Remodelling a Nanobody Paratope against a Bacterial Serine/Threonine Dehydratase

The target was a bacterial serine/threonine dehydratase, possibly one domain of it, and the binder was a nanobody of 122 residues. No structure or binding result described here was measured; all of them are the output of computer models. Residues are numbered sequentially along each chain.

Target sequence: MVTHSSGNHGQALAYAARAAGAPCTVVIPEGAPAIKIDQVRALGATVVIVPPAERLTEARRIAEAAGLTLIPPFDDRSIIAGQGTVGLEIVEQAPDVDVVLVPVGGGGLASGTAAAVKALAPHVAVIGVEPEYAADARDSLAAGEVVVWDLADTYRTSADGLRTNLSELTLAHLGRYLDGIVTVTEDEIRAANARLVRDARLVVEPSGAVTTAARMFRAGELPGGRTVAVVSGGNIDPALLATLATL

Starting binder sequence: QVQLQESGGGLVQAGDSLRLSCTTSGSISSIKTMGWFRQAPGEEREFGASIYKDDDTFYADSVKGRFTISRDNAKNTVYLQMNSLKAEDTAVYYCAAANFAILRREEFYDYWGQGTQVTVSS

Here is the predicted structure of the unmutated complex.
């Protein structure tokens, strides 16, 4: 199996491949956090580091050369459908929910969640959340076409799992199913991350804290009512975790 | 209490442009989103465009590239500039406002104007 993700998708695939005794290669862009690279390697996957623009091309080349299945993280209907299980579980576990806050990076989780919630509980508002320095989904929805932000800007966010631009497929899904989108600042993400670590005792990376940040600091821009904030990703740098725990 | 008043509708030829205006009055401090919806004869009302906070704008696929939503906060007015009009753009156009950040879902808009007719002849 081959994928092109430095984030949680790459780790999930590496774990599944190890459990099945299958080879796994993860193509990771330059500049990915060392902790995420190390965790993929520790699961027994092969890591190939490439310039960000070459991720998909190199993943396809490796898959073809080795006769492996390419499993992309967010721009395939099967992957988006799999992400919809989050929305199914939310509706099942919290049937009285009024608002779902979901993080937006490449758009797969947000697309699948929004589609599932709309199908099962159409009255529920699904609101996407982006960091201020990687608000490409907001721009793409406004433009009606995929907008790609400069890496110099997106690498300013601590929410590294949310740096990825949309695909045409995820843009189409979000344009159809997402009810709103808000941005949060880096200071707001840090405060929410500290709150999750200290008060909720959740080991959460900055990408997983953006929805909590929106609920804490953007309440005046959000629909009222019973809110589920999707907290996604636990691959936090141990040094950052120690810092957040002492705030 | 918020009151919305649309203006600028009328009869035009295909390919023409129109600009709709929506003036808000009353207790407007709670409004976060303004939007334009439209309803063609015999169809359900559909989303056209919305504007939220400073310059965050969103469009339905059927109108993007042709329609532009904008606002003038000094006049409490939101505009819909409609270019390259087509016969299928014939509809009653409604201005709407919401107390929170919403892109498209009409059931989340709290306030509605009475609508203005736009008719595009071929």

The starting design sat on the target through CDR2 and CDR3. In CDR2, Y52 hydrogen-bonded to target E221, K53 formed a salt bridge with the same residue, and D56 and F58 lay against a helix at R138, L141 and A142. In CDR3, F100 covered E221, L222 and P223. A101 and L103 made backbone-to-backbone hydrogen bonds with E221 and D179, R105 paired with D179, and F108 rested on A125.

1. The first design combined K53R in CDR2 with N99W in CDR3. K53 held target E221 through a salt bridge but lay near the like-charged R218, while N99 only grazed G220. K53R/N99W likely made the nanobody a looser binder than the starting design, which remained the best design so far. The model did not settle on a placement for either new side chain, so the contacts offer no explanation. Arginine keeps lysine's positive charge; tryptophan is far bulkier than asparagine.

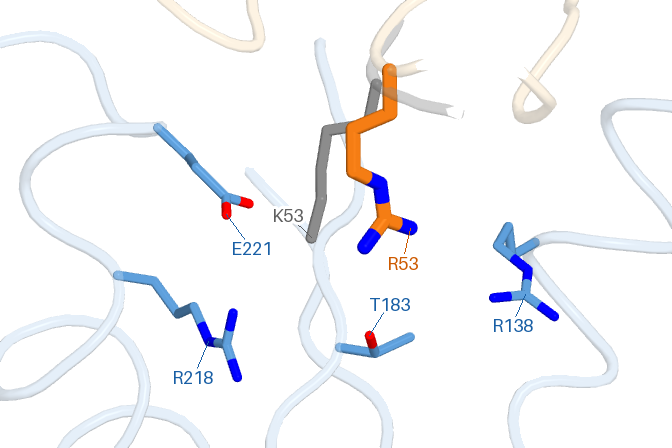
K53R, laid onto the earlier design's pose, near target residues R138, T183, R218 and E221, with the old side chain in gray, the new one in orange and the target in blue. In every panel, a dashed line is a polar contact in that particular model; a bond that most other predictions lack is treated as absent in the text.

2. The next design carried A101H/R104S, both in CDR3. A101 packed against target E221 and bonded to it backbone to backbone; the side chain of R104 hydrogen-bonded to the backbone of G175. Introduced together, the two swaps were predicted to impair binding, and the best design so far stood. Neither residue was placed with confidence. Serine is much shorter than arginine, so a lost reach to G175 may have contributed, though the pair cannot be separated.

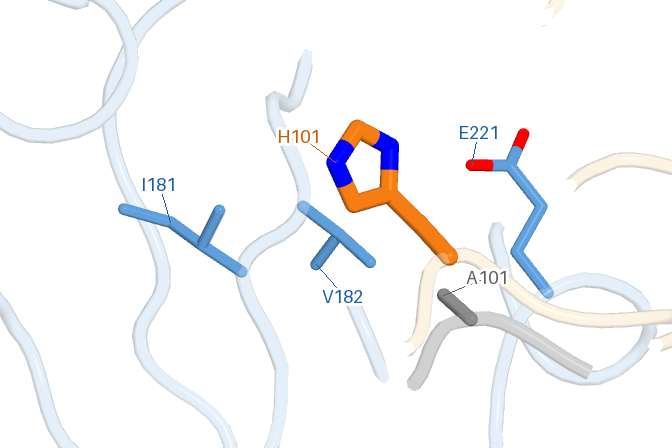
A101H beside target residues I181, V182 and E221.

3. D56F/F58Y changed two CDR2 neighbors facing the target's helix. D56 lay against R138, and F58 against L141 and A142. Grafting the pair onto the best design so far was predicted to improve its grip on the target by a wide margin, and both swaps were carried forward. F56 now covered R138, A142 and I181, while Y58 kept L141 and hydrogen-bonded to the backbone of G175. The likely reason is that a large aromatic ring at 56 buries more surface than a small, charged aspartate, with the hydroxyl of Y58 perhaps adding to the gain.

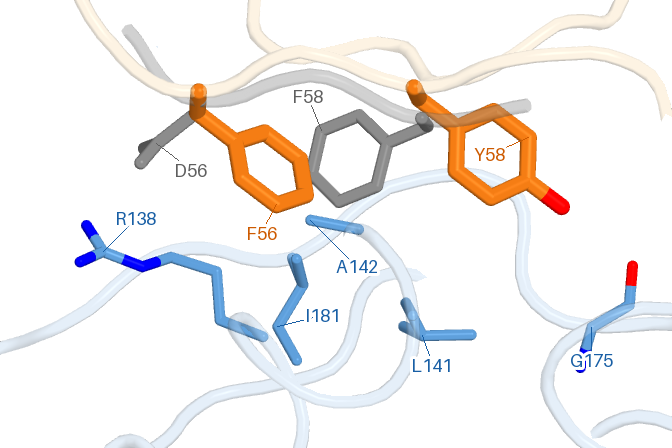
D56F and F58Y against target residues R138, L141, A142, G175 and I181.

4. Y52N/L103K altered one residue in each of the two loops. Y52 hydrogen-bonded to target E221. L103 packed on D179 and G180 and shared a backbone-to-backbone hydrogen bond with D179. Should these swaps have been adopted, the target would be expected to be held much more weakly, so they were dropped. The model gave no reliable placement for either residue. A plausible inference is that lysine, long and charged, suited the greasy leucine's place poorly, but Y52N may share the blame.

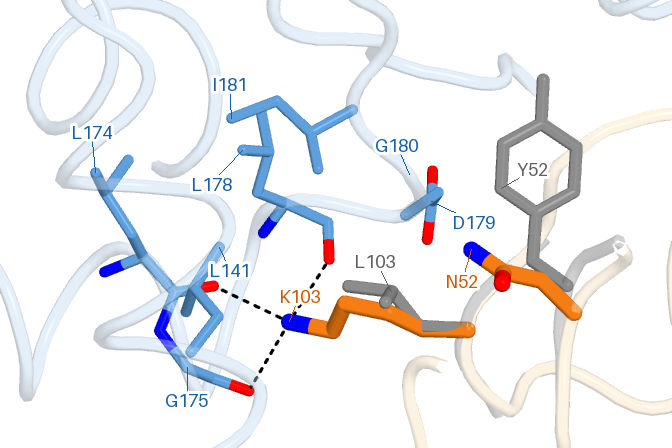
Y52N and L103K near target residues L141, L174, G175, L178, D179, G180 and I181.

5. F100Y/A101Y changed adjacent CDR3 residues. F100 packed on target E221, L222 and P223; A101 contributed its backbone hydrogen bond with E221. The variant showed better predicted binding and became the best design so far. Y100 kept all three of its neighbors, and Y101 kept the backbone bond while its new ring reached V182 and E221. Elsewhere, K53 lost its salt bridge with E221, Y52 turned from E221 to the backbone of I181, and D54 paired with R138. The added surface of tyrosine over alanine at 101 probably helped.

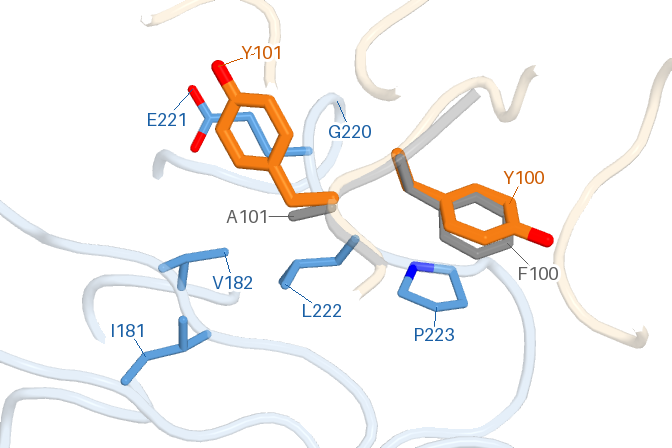
F100Y and A101Y against target residues I181, V182, G220, E221, L222 and P223.

6. Y52W/F56D returned to CDR2. Y52 hydrogen-bonded to the backbone of target I181, and F56 packed on R138 and A142. Relative to the best design so far, Y52W/F56D likely made a far looser binder, and it was set aside. W52 moved onto R138, and D56 formed a salt bridge with that same arginine. The bond from residue 52 to I181 was gone, as were contacts made by K64, Y101 and R104. One charge pair apparently did not make up for these losses.

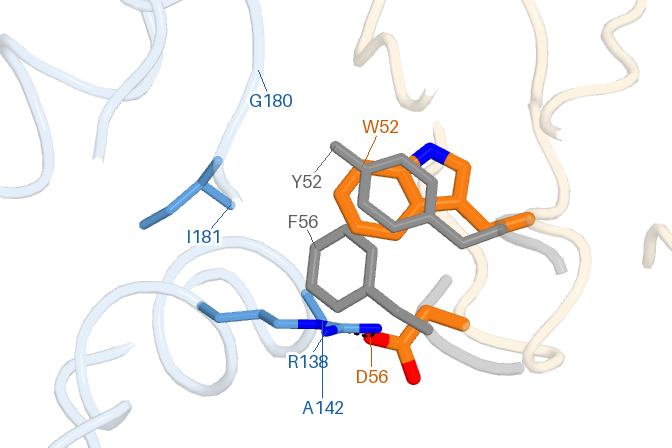
Y52W and F56D near target residues R138, A142, G180 and I181.

7. F56D/R105Y again placed aspartate at 56, this time with a CDR3 change. F56 packed on target R138 and A142; R105 formed a salt bridge with D179 and hydrogen-bonded to the backbone of P122. Introduced into this binder, the pair was predicted to impair binding severely, leaving the best design so far in place. No trustworthy placement emerged for either residue. Tyrosine cannot supply the positive charge that had faced D179, which may be part of the cause, alongside the loss of the ring at 56.

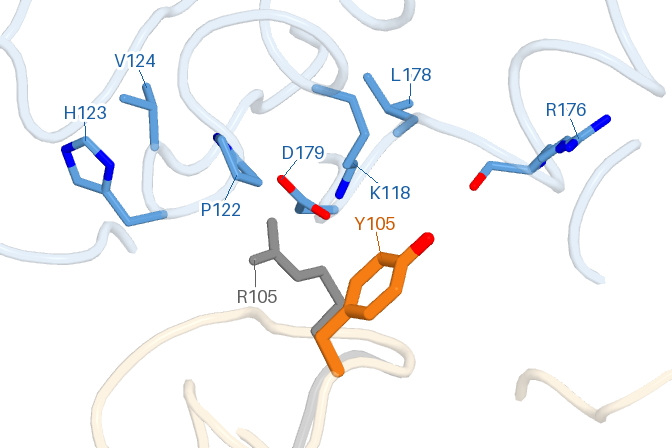
R105Y, laid onto the earlier design's pose, near target residues K118, P122, H123, V124, R176, L178 and D179.

8. R105N/E107R changed two residues near the end of CDR3. R105 made the salt bridge with target D179 and the bond to P122's backbone, whereas E107 had no steady contact. Grafting these swaps onto the best design so far was predicted to improve its grip, and they were kept. N105 still hydrogen-bonded to D179, R107 packed on H123, and F108 also came to rest on H123. The likely gain was a working contact at 107, while asparagine's polar side chain preserved a link to D179.

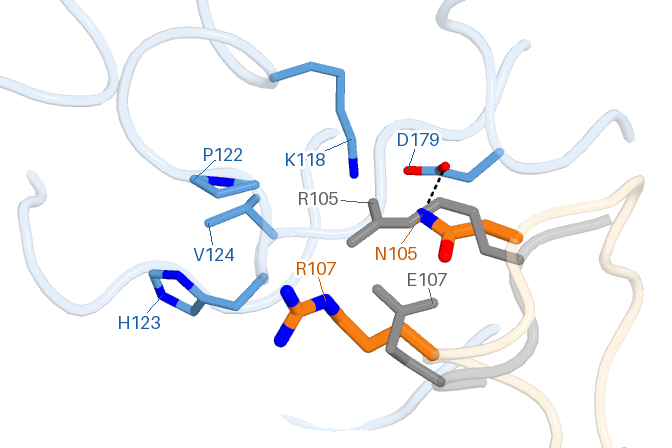
R105N and E107R near target residues K118, P122, H123, V124 and D179.

9. Y100G/Y101L removed both neighboring tyrosines of CDR3. Y100 packed on target E221, L222 and P223; Y101 packed on V182 and E221 and bonded to E221 backbone to backbone. Should these swaps have been adopted, the target would be expected to be held more weakly, and the best design so far was unchanged. G100 only brushed E221, and L101 shifted to R138 and I181, with its backbone now bonded to I181. Glycine has no side chain with which to cover L222 and P223, a probable part of the loss.

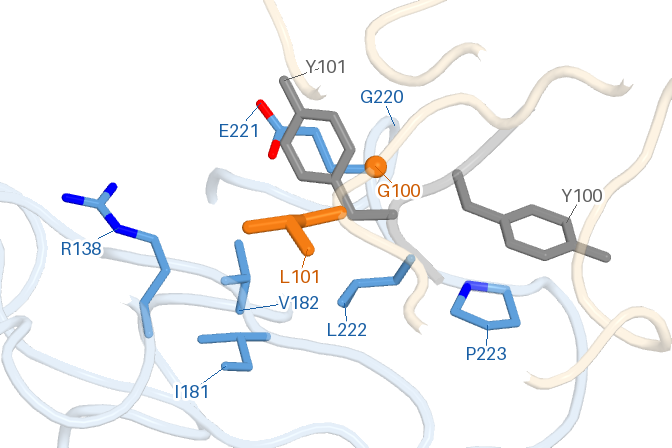
Y100G and Y101L near target residues R138, I181, V182, G220, E221, L222 and P223.

10. F56L/Y100W exchanged one large side chain in each loop. F56 packed on target R138 and A142, and Y100 on E221, L222 and P223. The variant showed poorer predicted binding and was not kept. Both new residues touched the same target residues as before, so their own contacts do not explain the result. Hydrogen bonds from Y52, Y58 and R104 to the target's backbone disappeared, however, which suggests that the altered shapes disturbed their surroundings.

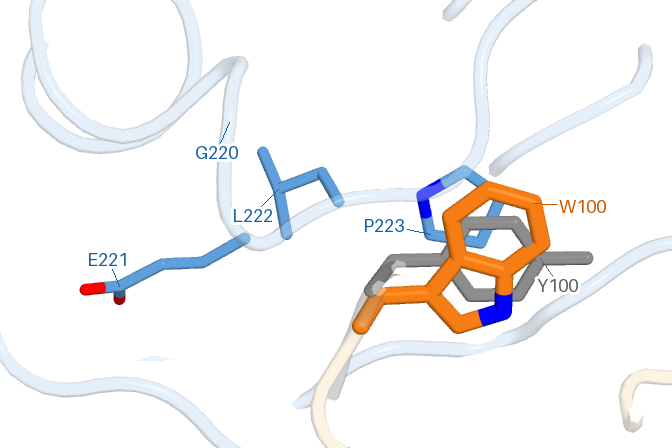
Y100W against target residues G220, E221, L222 and P223.

11. N99D/R104E brought two acidic residues into CDR3. N99 merely skirted target G220, while R104 packed on R176 and hydrogen-bonded to the backbone of G175, R176 and L178. The pair likely made a far looser binder than the best design so far, which stood. D99 stayed at the edge of G220, and E104 hardly met G175. Y52 and Y58 also lost their bonds to the target's backbone. Reversing the charge at 104 probably removed its favorable contacts, although N99D was not tested apart from it.

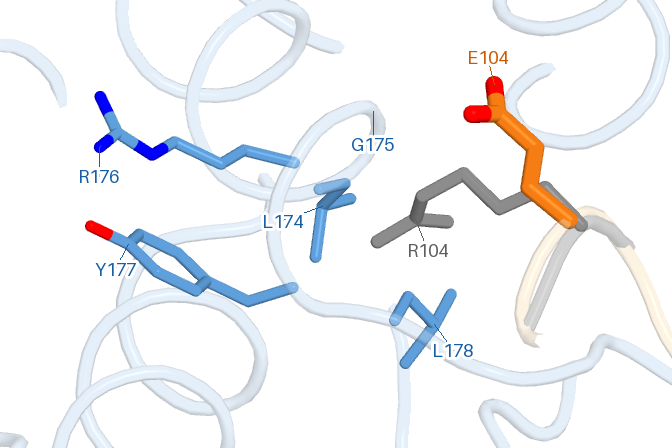
R104E near target residues L174, G175, R176, Y177 and L178.

12. T57I/F108Y paired a CDR2 change with one in CDR3. T57 lay at the margin of target A142, and F108 packed on H123, A125 and D179. Introduced together, they were predicted to impair binding, so neither was adopted. I57 remained marginal. Y108 gained hydrogen bonds to the backbone of H123, V124 and A125 and still packed on A125 and D179, but no longer on H123. These contacts do not account for the decline.

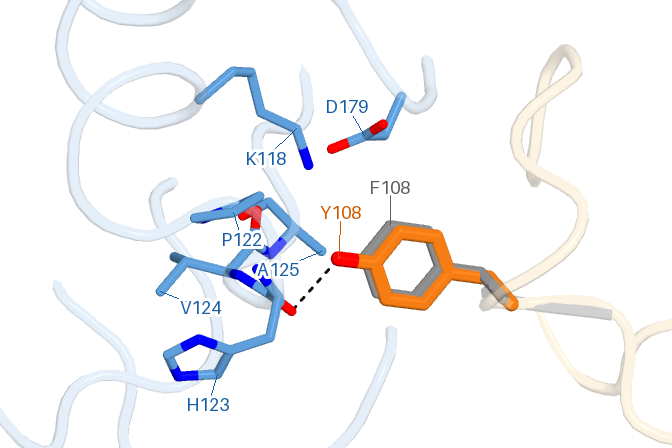
F108Y near target residues K118, P122, H123, V124, A125 and D179.

13. Y52R/R104G changed CDR2 and CDR3 together. Y52 hydrogen-bonded to the backbone of target I181; R104 bonded to the backbone of G175, R176 and L178 and packed on R176. Grafting the pair onto the best design so far was predicted to improve its grip, and both were carried forward. R52 kept the bond to I181, while G104 touched nothing steadily. I102 gained packing on D179, and Y58 lost its bond to G175. Removing R104 may have relieved its closeness to the like-charged R176, but the contacts alone do not settle the matter.

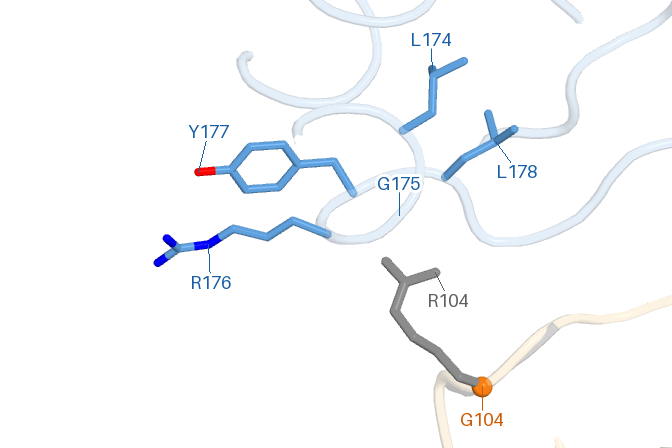
R104G near target residues L174, G175, R176, Y177 and L178.

14. Y100F/I102V made two small changes in CDR3. Y100 packed on target E221, L222 and P223, and I102 on D179. Should these swaps have been adopted, the target would be expected to be held about equally tightly, and the best design so far was retained. F100 still covered L222 and P223 but not E221, while the shorter V102 scarcely reached D179. The likely reason is that an aromatic ring remained over L222 and P223.

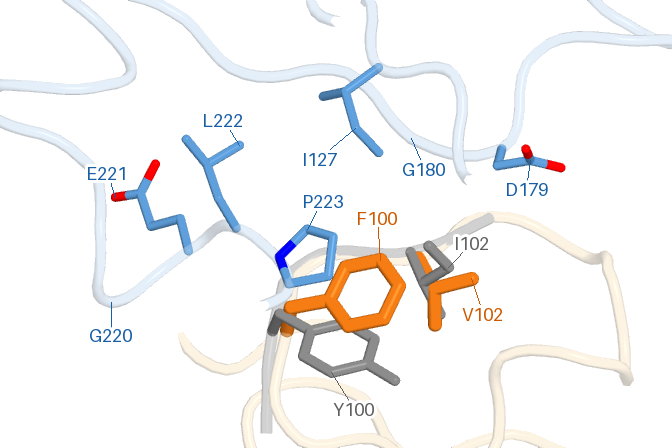
Y100F and I102V near target residues I127, D179, G180, G220, E221, L222 and P223.

15. Y100T/N105P altered two CDR3 positions. Y100 packed on target E221, L222 and P223, and N105 hydrogen-bonded to D179. The variant showed far poorer predicted binding and was rejected. T100 still met the same three residues, and P105 packed on D179 without the hydrogen bond. The whole pose shifted, and K32, I102 and R107 each lost a contact. Proline has no polar side chain to replace asparagine's bond, a probable contributor, though the smaller T100 may also have mattered.

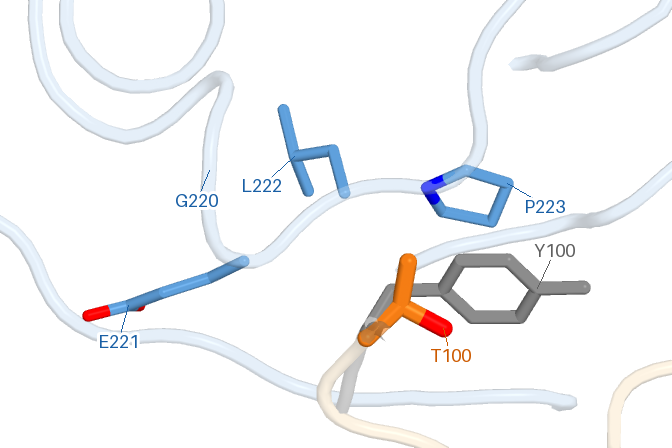
Y100T near target residues G220, E221, L222 and P223.

The overall best was therefore the design reached with Y52R/R104G, which also carried D56F/F58Y, F100Y/A101Y and R105N/E107R. It was predicted to bind far better than the starting design.

Final binder sequence: QVQLQESGGGLVQAGDSLRLSCTTSGSISSIKTMGWFRQAPGEEREFGASIRKDDFTYYADSVKGRFTISRDNAKNTVYLQMNSLKAEDTAVYYCAAANYYILGNERFYDYWGQGTQVTVSS

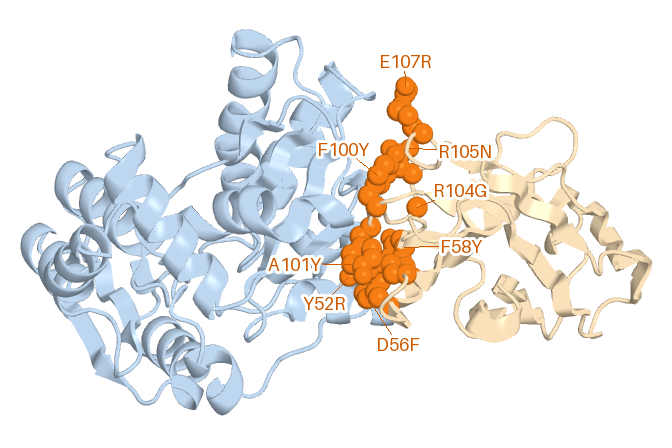
The whole final complex, with the target in pale blue, the binder in pale orange and the side chains that differ from the start shown as orange spheres.

What the predictions favor on this target is a broad, largely aromatic surface framed by a few polar contacts. Position 56 wants a large aromatic ring against R138 and A142: both designs that restored aspartate fared far worse, and leucine fared worse, each alongside another swap. Position 58 suits tyrosine, packed on L141. Position 100 wants an aromatic ring over L222 and P223; tyrosine and phenylalanine looked interchangeable, while glycine, threonine and tryptophan each appeared in weaker pairs. Position 101 favors tyrosine, beside V182 and E221.

At D179, leucine at 103 and a polar asparagine at 105 served well, and lysine at 103 and tyrosine or proline at 105 are best avoided. Arginine at 107 was favored beside P122 and H123, with phenylalanine kept at 108. Position 52 should reach the backbone of I181, as both tyrosine and arginine did. Position 104 tolerated glycine, but glutamate there came with a large loss. Since every swap was tested in a pair, the credit or blame for any single residue remains provisional.